# Mutating a minibinder against a Bacillus swezeyi JAB domain protein

Target, a JAB domain-containing protein: MGFDKQSAERILAACSMIVYFLNSIEEPQTISSMQDATNFFLYLQLEDQRHCNVAFLNHKNMVITKKTMLIGDSSKILLSECEILSEALKIRANSVVYAFNHTSGDPTPTVEEIQFAKSLYKAGQVVGVELLDQIIIGN

Starting binder, 70 residues: PSWFLIRTPPNDVEDRDGQRIFPFYLFPVDTDDPPHRFEYYIDTGAVEAEPGANPDYADEARREAERRLQ

Predicted structure:
């Protein structure tokens, strides 16, 4: 007994429609609680290098996008505080949430991470971008 | 407020001997004071600080923890 070509094509078309439908009902991520922020960044626990990732949120706390500002040691800065806030203004983000991961497992903030938090907060206040949460994940 | 609270997931809330504990680092924004680790005991409202922490920050640590846990 064989599968005729027309039936196979209909099945493939239906599968394609199902995949498209599932993708179209994927809700935008929101970060409106402490647990939401944790869930959004917990994947960093799996990274084998240090990262700092920033989520940009609109006024409804929906994630517009996320960007990686750091991979590896601190000498590989991909985005500075100024560049983060510039991006926030370009995409009209209302606020940011960020996370570092520490591959050592020790979540103690470094001096650099503390200075980053202060710098981002102070500059964000000037330009109207709120820093909602800051997280360090110990792997 | 001029305070930053840094959270350390995945254990936002730990269970320790039947008590729920929220650990965090707290530091002031406007000074060069170092961060210190605190533990907020959710069921009692008590705050424990790491050795050497500035005891004057305990009330602020409690307020910040309570604000985050609402």
């Amino acid at each position: 007994m064989g599968f005729d070509k027309q039936s196979a094509e209909r099945i493939l078309a239906a599968c394609s429609m199902i995949v498209y439908f599932l993708n179209s009902i994927e809700e935008p991520q929101t970060i409106s609680s402490m647990q939401d922020a944790t869930n959004f960044f917990l994947y960093l626990q799996l990274e084998d290098q240090r990262h700092c990732n920033v989520a940009f949120l609109n006024h409804k706390n929906m994630v517009i996008t996320k960007k990686t500002m750091l991979i590896g040691d601190s000498s590989k800065i991909l985005l500075s505080e100024c560049e983060i806030l510039s991006e926030a203004l370009k995409i009209r983000a209302n606020s940011v949430v960020y996370a570092f991961n520490h591959t050592s497992g020790d979540p103690t903030p470094t001096v650099e991470e503390i200075q980053f938090a202060k710098s981002l907060y102070k500059a964000g206040q000037v330009v109207g971008v709120e820093l909602l949460d800051q997280i360090i994940i110990g792997n | 407020p001029s305070w930053f609270l840094i959270r350390t997931p995945p254990n936002d809330v730990e269970d320790r001997d039947g008590q729920r504990i929220f650990p965090f680092y707290l530091f002031p924004v406007d000074t060069d004071d170092p961060p210190h680790r605190f533990e907020y005991y959710i069921d009692t409202g008590a705050v424990e600080a790491e050795p050497g922490a500035n005891p004057d920050y305990a009330d602020e640590a409690r307020r910040e923890a309570e604000r985050r846990l609402q």

The site comprised the target's D133–I137 strand, nearby loops and flanking helices bearing M34, T38 and Q45 and the I114–K122 stretch. The binder's first strand ran along the target strand, while its third strand and following loop reached toward I114–K122.

All structures and binding effects here were computed, not measured. Each design was compared with the baseline, the best sequence up to that point.

## Design 1: L5N/F27Y/P28R

With L5N/F27Y/P28R in place, the binder was predicted to bind far worse. Binder L5 had made a backbone hydrogen bond to target Q134, F27 had rested against I114 and K118, and P28 had grazed K118. No reliable complex emerged, leaving the cause unresolved.

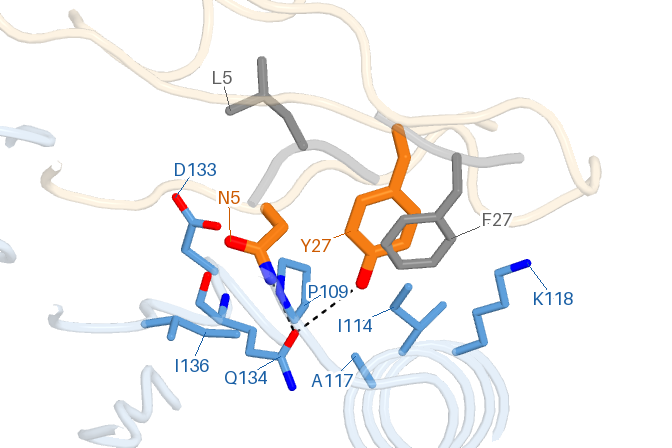
F27Y and L5N near target I114, K118 and Q134, with old side chains gray, new ones orange and target residues blue. Dashes in these pictures mark polar contacts in a single prediction; only those that persist from model to model count as bonds in the text.

## Design 2: V29Y/D30F/D32Y

The computed verdict on V29Y/D30F/D32Y was much weaker binding. Binder V29 had lain against target Y121 and K122, with D30 and D32 brushing K122 and K118. The model could not place the mutant. Aromatic rings may have crowded this loop, and removing acids beside lysines may also have hurt.

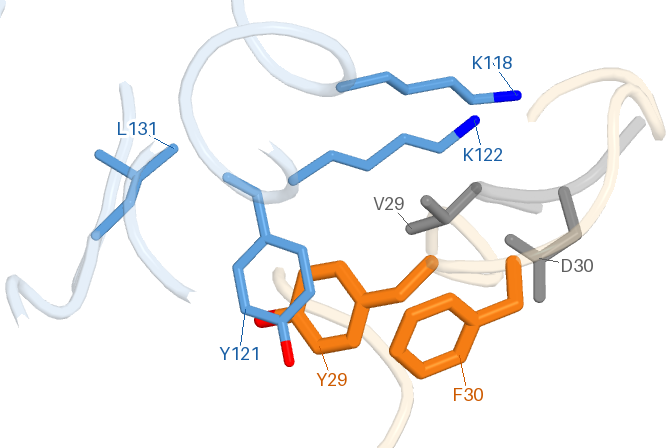
V29Y and D30F beside target K118, Y121 and K122.

## Design 3: R7K/R68S

When R7K/R68S was applied, predicted binding weakened. Binder R7 had hydrogen-bonded to target T38 and the M34 backbone and formed a salt bridge with D133. Lysine kept that bridge and the strand pairing but lost those side-chain hydrogen bonds, suggesting that charge alone could not replace arginine's branched tip. On the binder helix, S68 also gave up R68's bridge to D133.

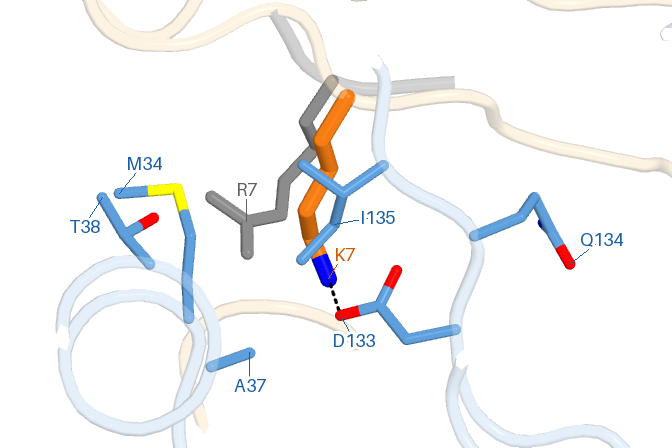
R7K among target M34, T38 and D133.

## Design 4: D12S/F22L

Where D12S/F22L was made, modelled affinity fell steeply. Binder D12, in a loop, had hydrogen-bonded to target T38, and F22 had covered M34. Both replacements were smaller and might have loosened this patch, but no credible pose was available to show it.

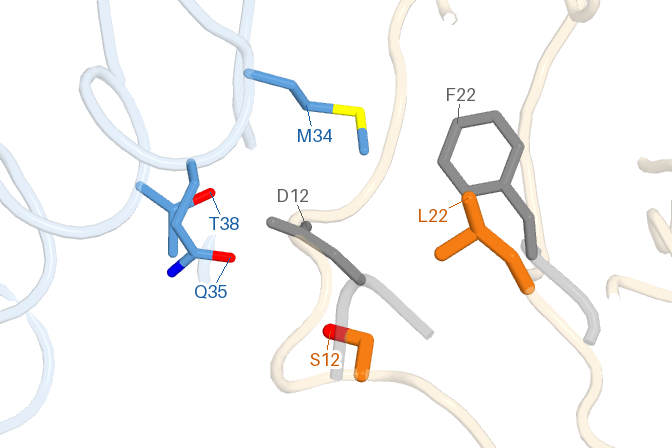
D12S and F22L, overlaid on the baseline pose, near target M34 and T38.

## Design 5: P9S/F22Y/Y25F

Carrying P9S/F22Y/Y25F, the binder was expected to bind worse. Binder S9 gained a backbone hydrogen bond to target I136. However, Y22 left M34, and F25 lacked the hydroxyl that had bonded to T108. Those losses may have outweighed the gain.

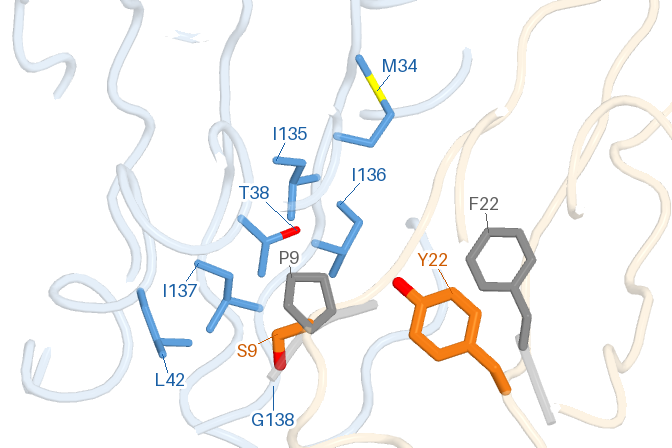
P9S and F22Y near target M34, T38 and I136.

## Design 6: P9G

For P9G, the prediction was improved binding. Binder P9 had leaned on target T38 and I135, but proline has no backbone NH to donate. Glycine formed backbone hydrogen bonds with I136 and G138, and neighboring P10 reached target Q45. The longer strand pairing probably explained the gain. This became the baseline.

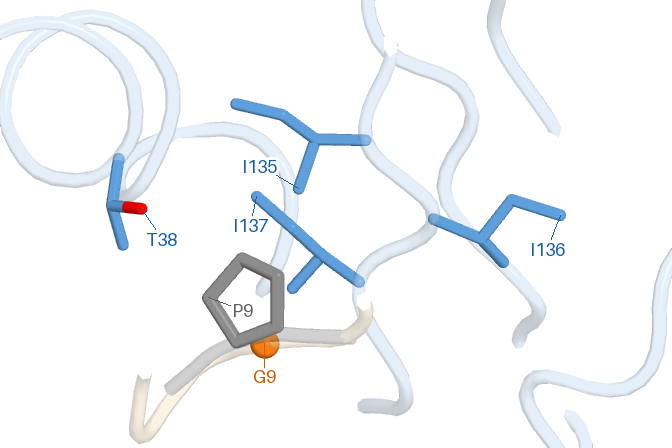
P9G beside target T38 and I135–I137.

## Design 7: R7D/T8K

Once R7D/T8K was introduced, binding was predicted to weaken sharply, and no dependable pose remained. Aspartate put a negative charge where binder R7 had paired with target D133, a likely source of repulsion. Lysine simultaneously replaced the compact T8 beside target P107.

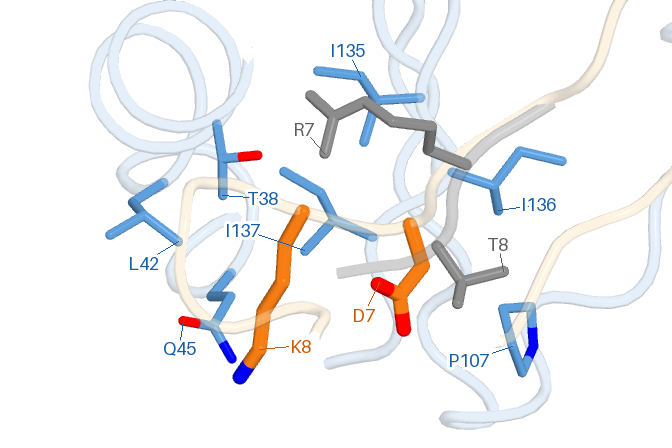
R7D and T8K, overlaid on the baseline pose, near target T38, P107 and I135.

## Design 8: F4V/R7Y

Under F4V/R7Y, computed affinity dropped a long way. Binder F4 had spanned target A117, K118 and Y121, whereas the shorter valine reached only Y121. Y7 hydrogen-bonded to D133 but lost the salt bridge and the bonds to M34 and T38. Either change could have been costly.

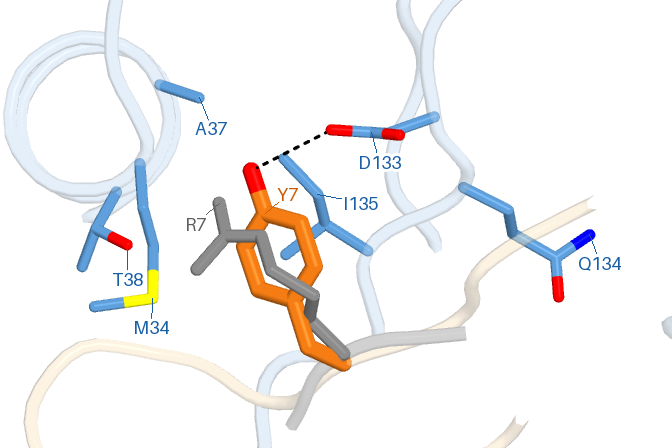
R7Y among target M34, T38 and D133.

## Design 9: F4W/G9W/V29Y

With F4W/G9W/V29Y, the binder was modelled as binding much worse. Binder W9 kept its strand pairing and touched target T38, L42 and I137, but P10 lost Q45. W4 traded A117 and K118 for L131 and Q134, and Y29 shifted from K122 to K118. The larger rings may have displaced a better fit.

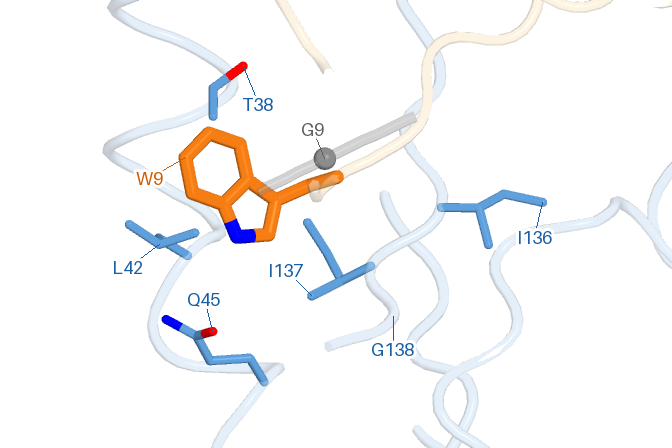
G9W near target T38, L42 and I137.

## Design 10: F4L/T8A

The predicted verdict on F4L/T8A was stronger binding. Binder L4 retained target A117, K118 and Y121, and A8 stayed against P107. Binder Y25 additionally reached P107, and F27 reached A117. The smaller side chains perhaps let the third strand settle closer, though neither was tested alone. Both were carried into the new baseline.

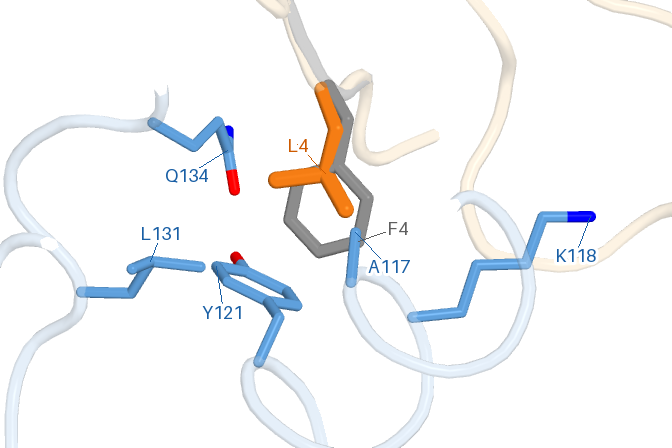
F4L against target A117, K118 and Y121.

## Design 11: I6P/V29L

After I6P/V29L, the interaction was expected to weaken greatly, and the model found no trustworthy arrangement. Binder I6 had nestled among target P109, Q134 and I136, where proline could distort the binder strand. L29 also enlarged the side chain facing Y121 and K122, so the effects were inseparable.

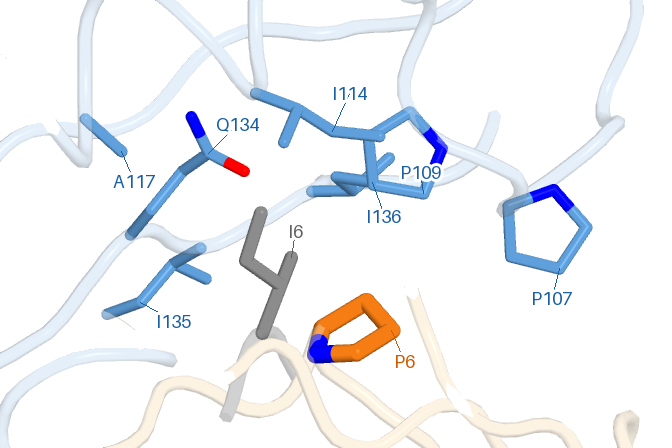
I6P near target P109, Q134 and I136.

## Design 12: L4W/P10W/R68M

Where L4W/P10W/R68M was made, predicted affinity plunged, with no convincing complex. Tryptophans replaced binder L4, against the target's A117–Y121 surface, and P10, beside Q45. M68 removed a charged partner of D133. Crowding was plausible, as with the earlier W4, but no single mutation could be blamed.

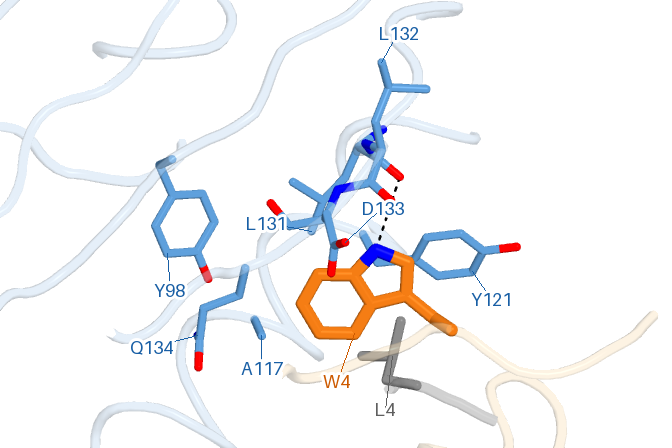
L4W near target A117, Y121 and L131.

## Design 13: I6E

With I6E alone, the binder was predicted to bind far worse and could not be placed reliably. Glutamate brought a charge to the largely nonpolar patch around target P109 and I136. Burying it there was probably too costly.

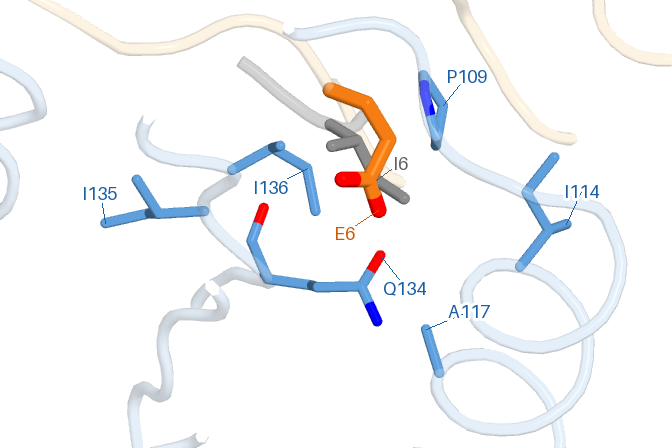
I6E near target P109, I114 and I136.

## Design 14: V29L

The computed verdict on V29L was a large loss of binding, again without a settled pose. This mutation could therefore have accounted for design 11 by itself. Leucine and tyrosine both exceed valine in size, suggesting limited room by target Y121 and K122, although the contacts did not explain so large an effect.

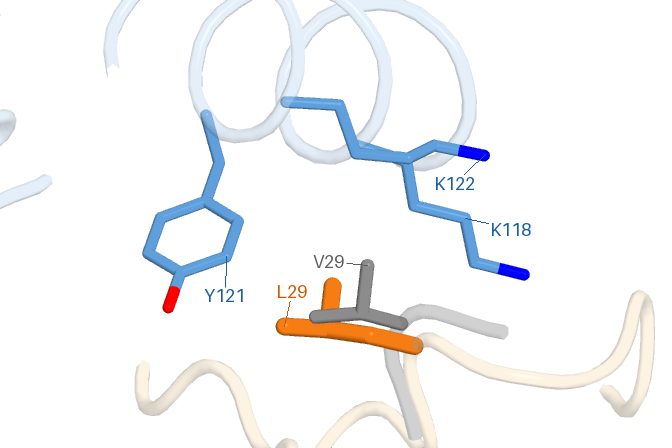
V29L, overlaid on the baseline pose, beside target K118, Y121 and K122.

## Design 15: P1S/P23A/R68L

When P1S/P23A/R68L was applied, predicted binding strengthened. Binder L68 exchanged the salt bridge for packing against target M34 and D133, while positions 1 and 23 had no stable target contact before or after. Binder S2 gained a hydrogen bond to Y121, P10 added L42 and G138, and D12 left T38. Covering the nonpolar M34 may have helped, but credit belonged to the set, which became the baseline.

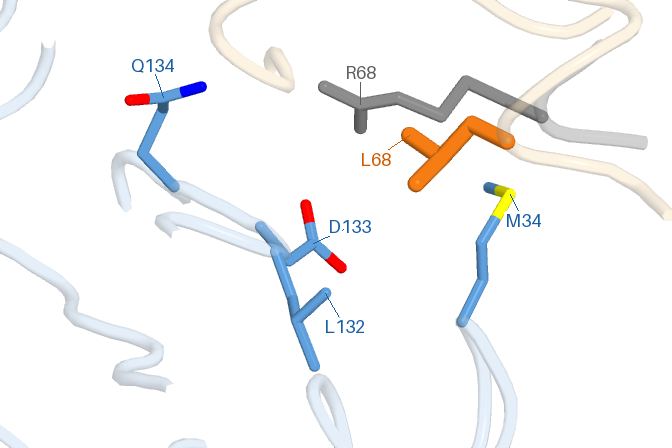
R68L beside target M34 and D133.

## Design 16: R7L/D32Q

Under R7L/D32Q, modelled affinity declined steeply. Binder L7 preserved the strand pairing and nonpolar contacts but could not supply arginine's bonds to target M34, T38 and D133. Binder Q32 gained a hydrogen bond to Q115 and R67 bridged to D133, apparently without compensating. Binder P10 also withdrew from I137–N139.

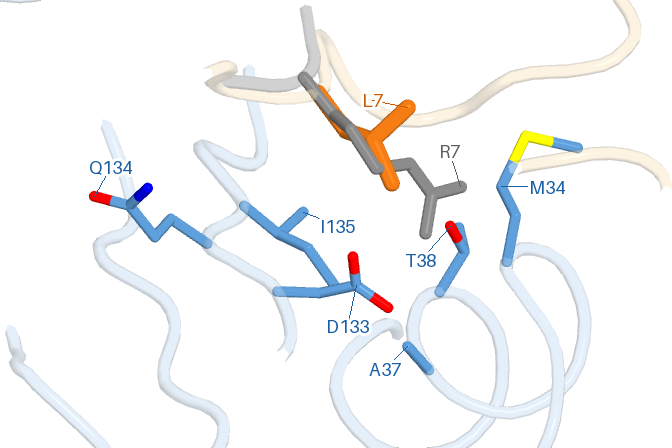
R7L among target M34, T38 and I135.

## Design 17: P10K/L68F

With P10K/L68F in place, the binder was expected to bind worse. Binder K10 hydrogen-bonded to target Q45 and G138 but lost proline's packing on I137 and N139, and G9 lost its backbone bond to G138. F68 touched the same residues as leucine. Proline's rigidity may have helped hold the strand's end in place.

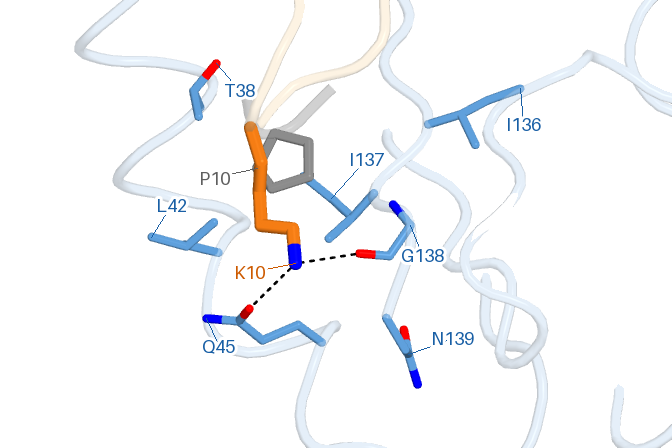
P10K near target L42, Q45 and G138.

## Design 18: L5Q/P35V

For L5Q/P35V, the prediction was weaker binding. Binder Q5 kept the backbone bond to target Q134 and added a hydrogen bond to D133, while V35 stayed on I114. Elsewhere, binder L4 lost K118, and P10 lost I137 and G138. The mutated residues' own contacts did not explain the decline.

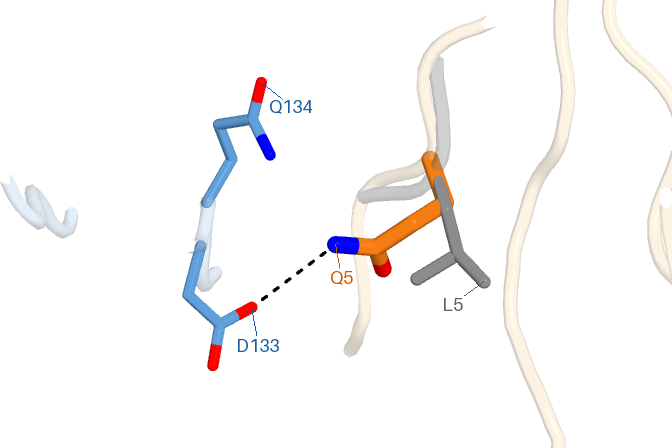
L5Q beside target D133 and Q134.

## The final design

Design 15 was the best overall, combining P1S/F4L/T8A/P9G/P23A/R68L. It was predicted to bind far better than the starting binder, with a confidently modelled interface.

Final binder: SSWLLIRAGPNDVEDRDGQRIFAFYLFPVDTDDPPHRFEYYIDTGAVEAEPGANPDYADEARREAERLLQ

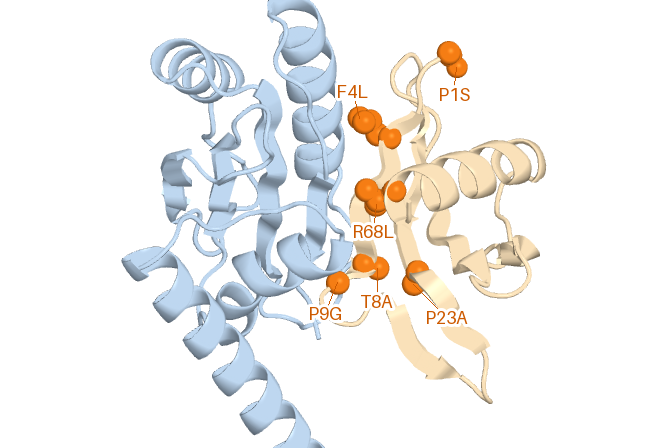
The final complex, with the target pale blue, the binder pale orange and side chains that differ from the start as orange spheres.

## What this target wants

The predictions favored a binder strand paired with target Q134–G138. Glycine at binder position 9 extended that pairing, and P10 packed at its end. Arginine at position 7 linked target M34, T38 and D133. Every design replacing it fared worse, though each carried another mutation.

Around that strand, the models favored moderately sized nonpolar side chains on the binder: I6 against target P109 and I136, L4 against A117 and Y121, V29 against Y121 and K122, and L68 against M34. Binder F22, Y25 and F27 provided aromatic packing, with the Y25 hydroxyl bonding to target T108. Support for L4, A8 and L68 came only from combined mutations.

The predictions argued against an acid at binder position 6, a larger residue at 29 and, less directly, tryptophan at 4, 9 or 10. New side-chain hydrogen bonds did not rescue designs that lost packing near the strand's end.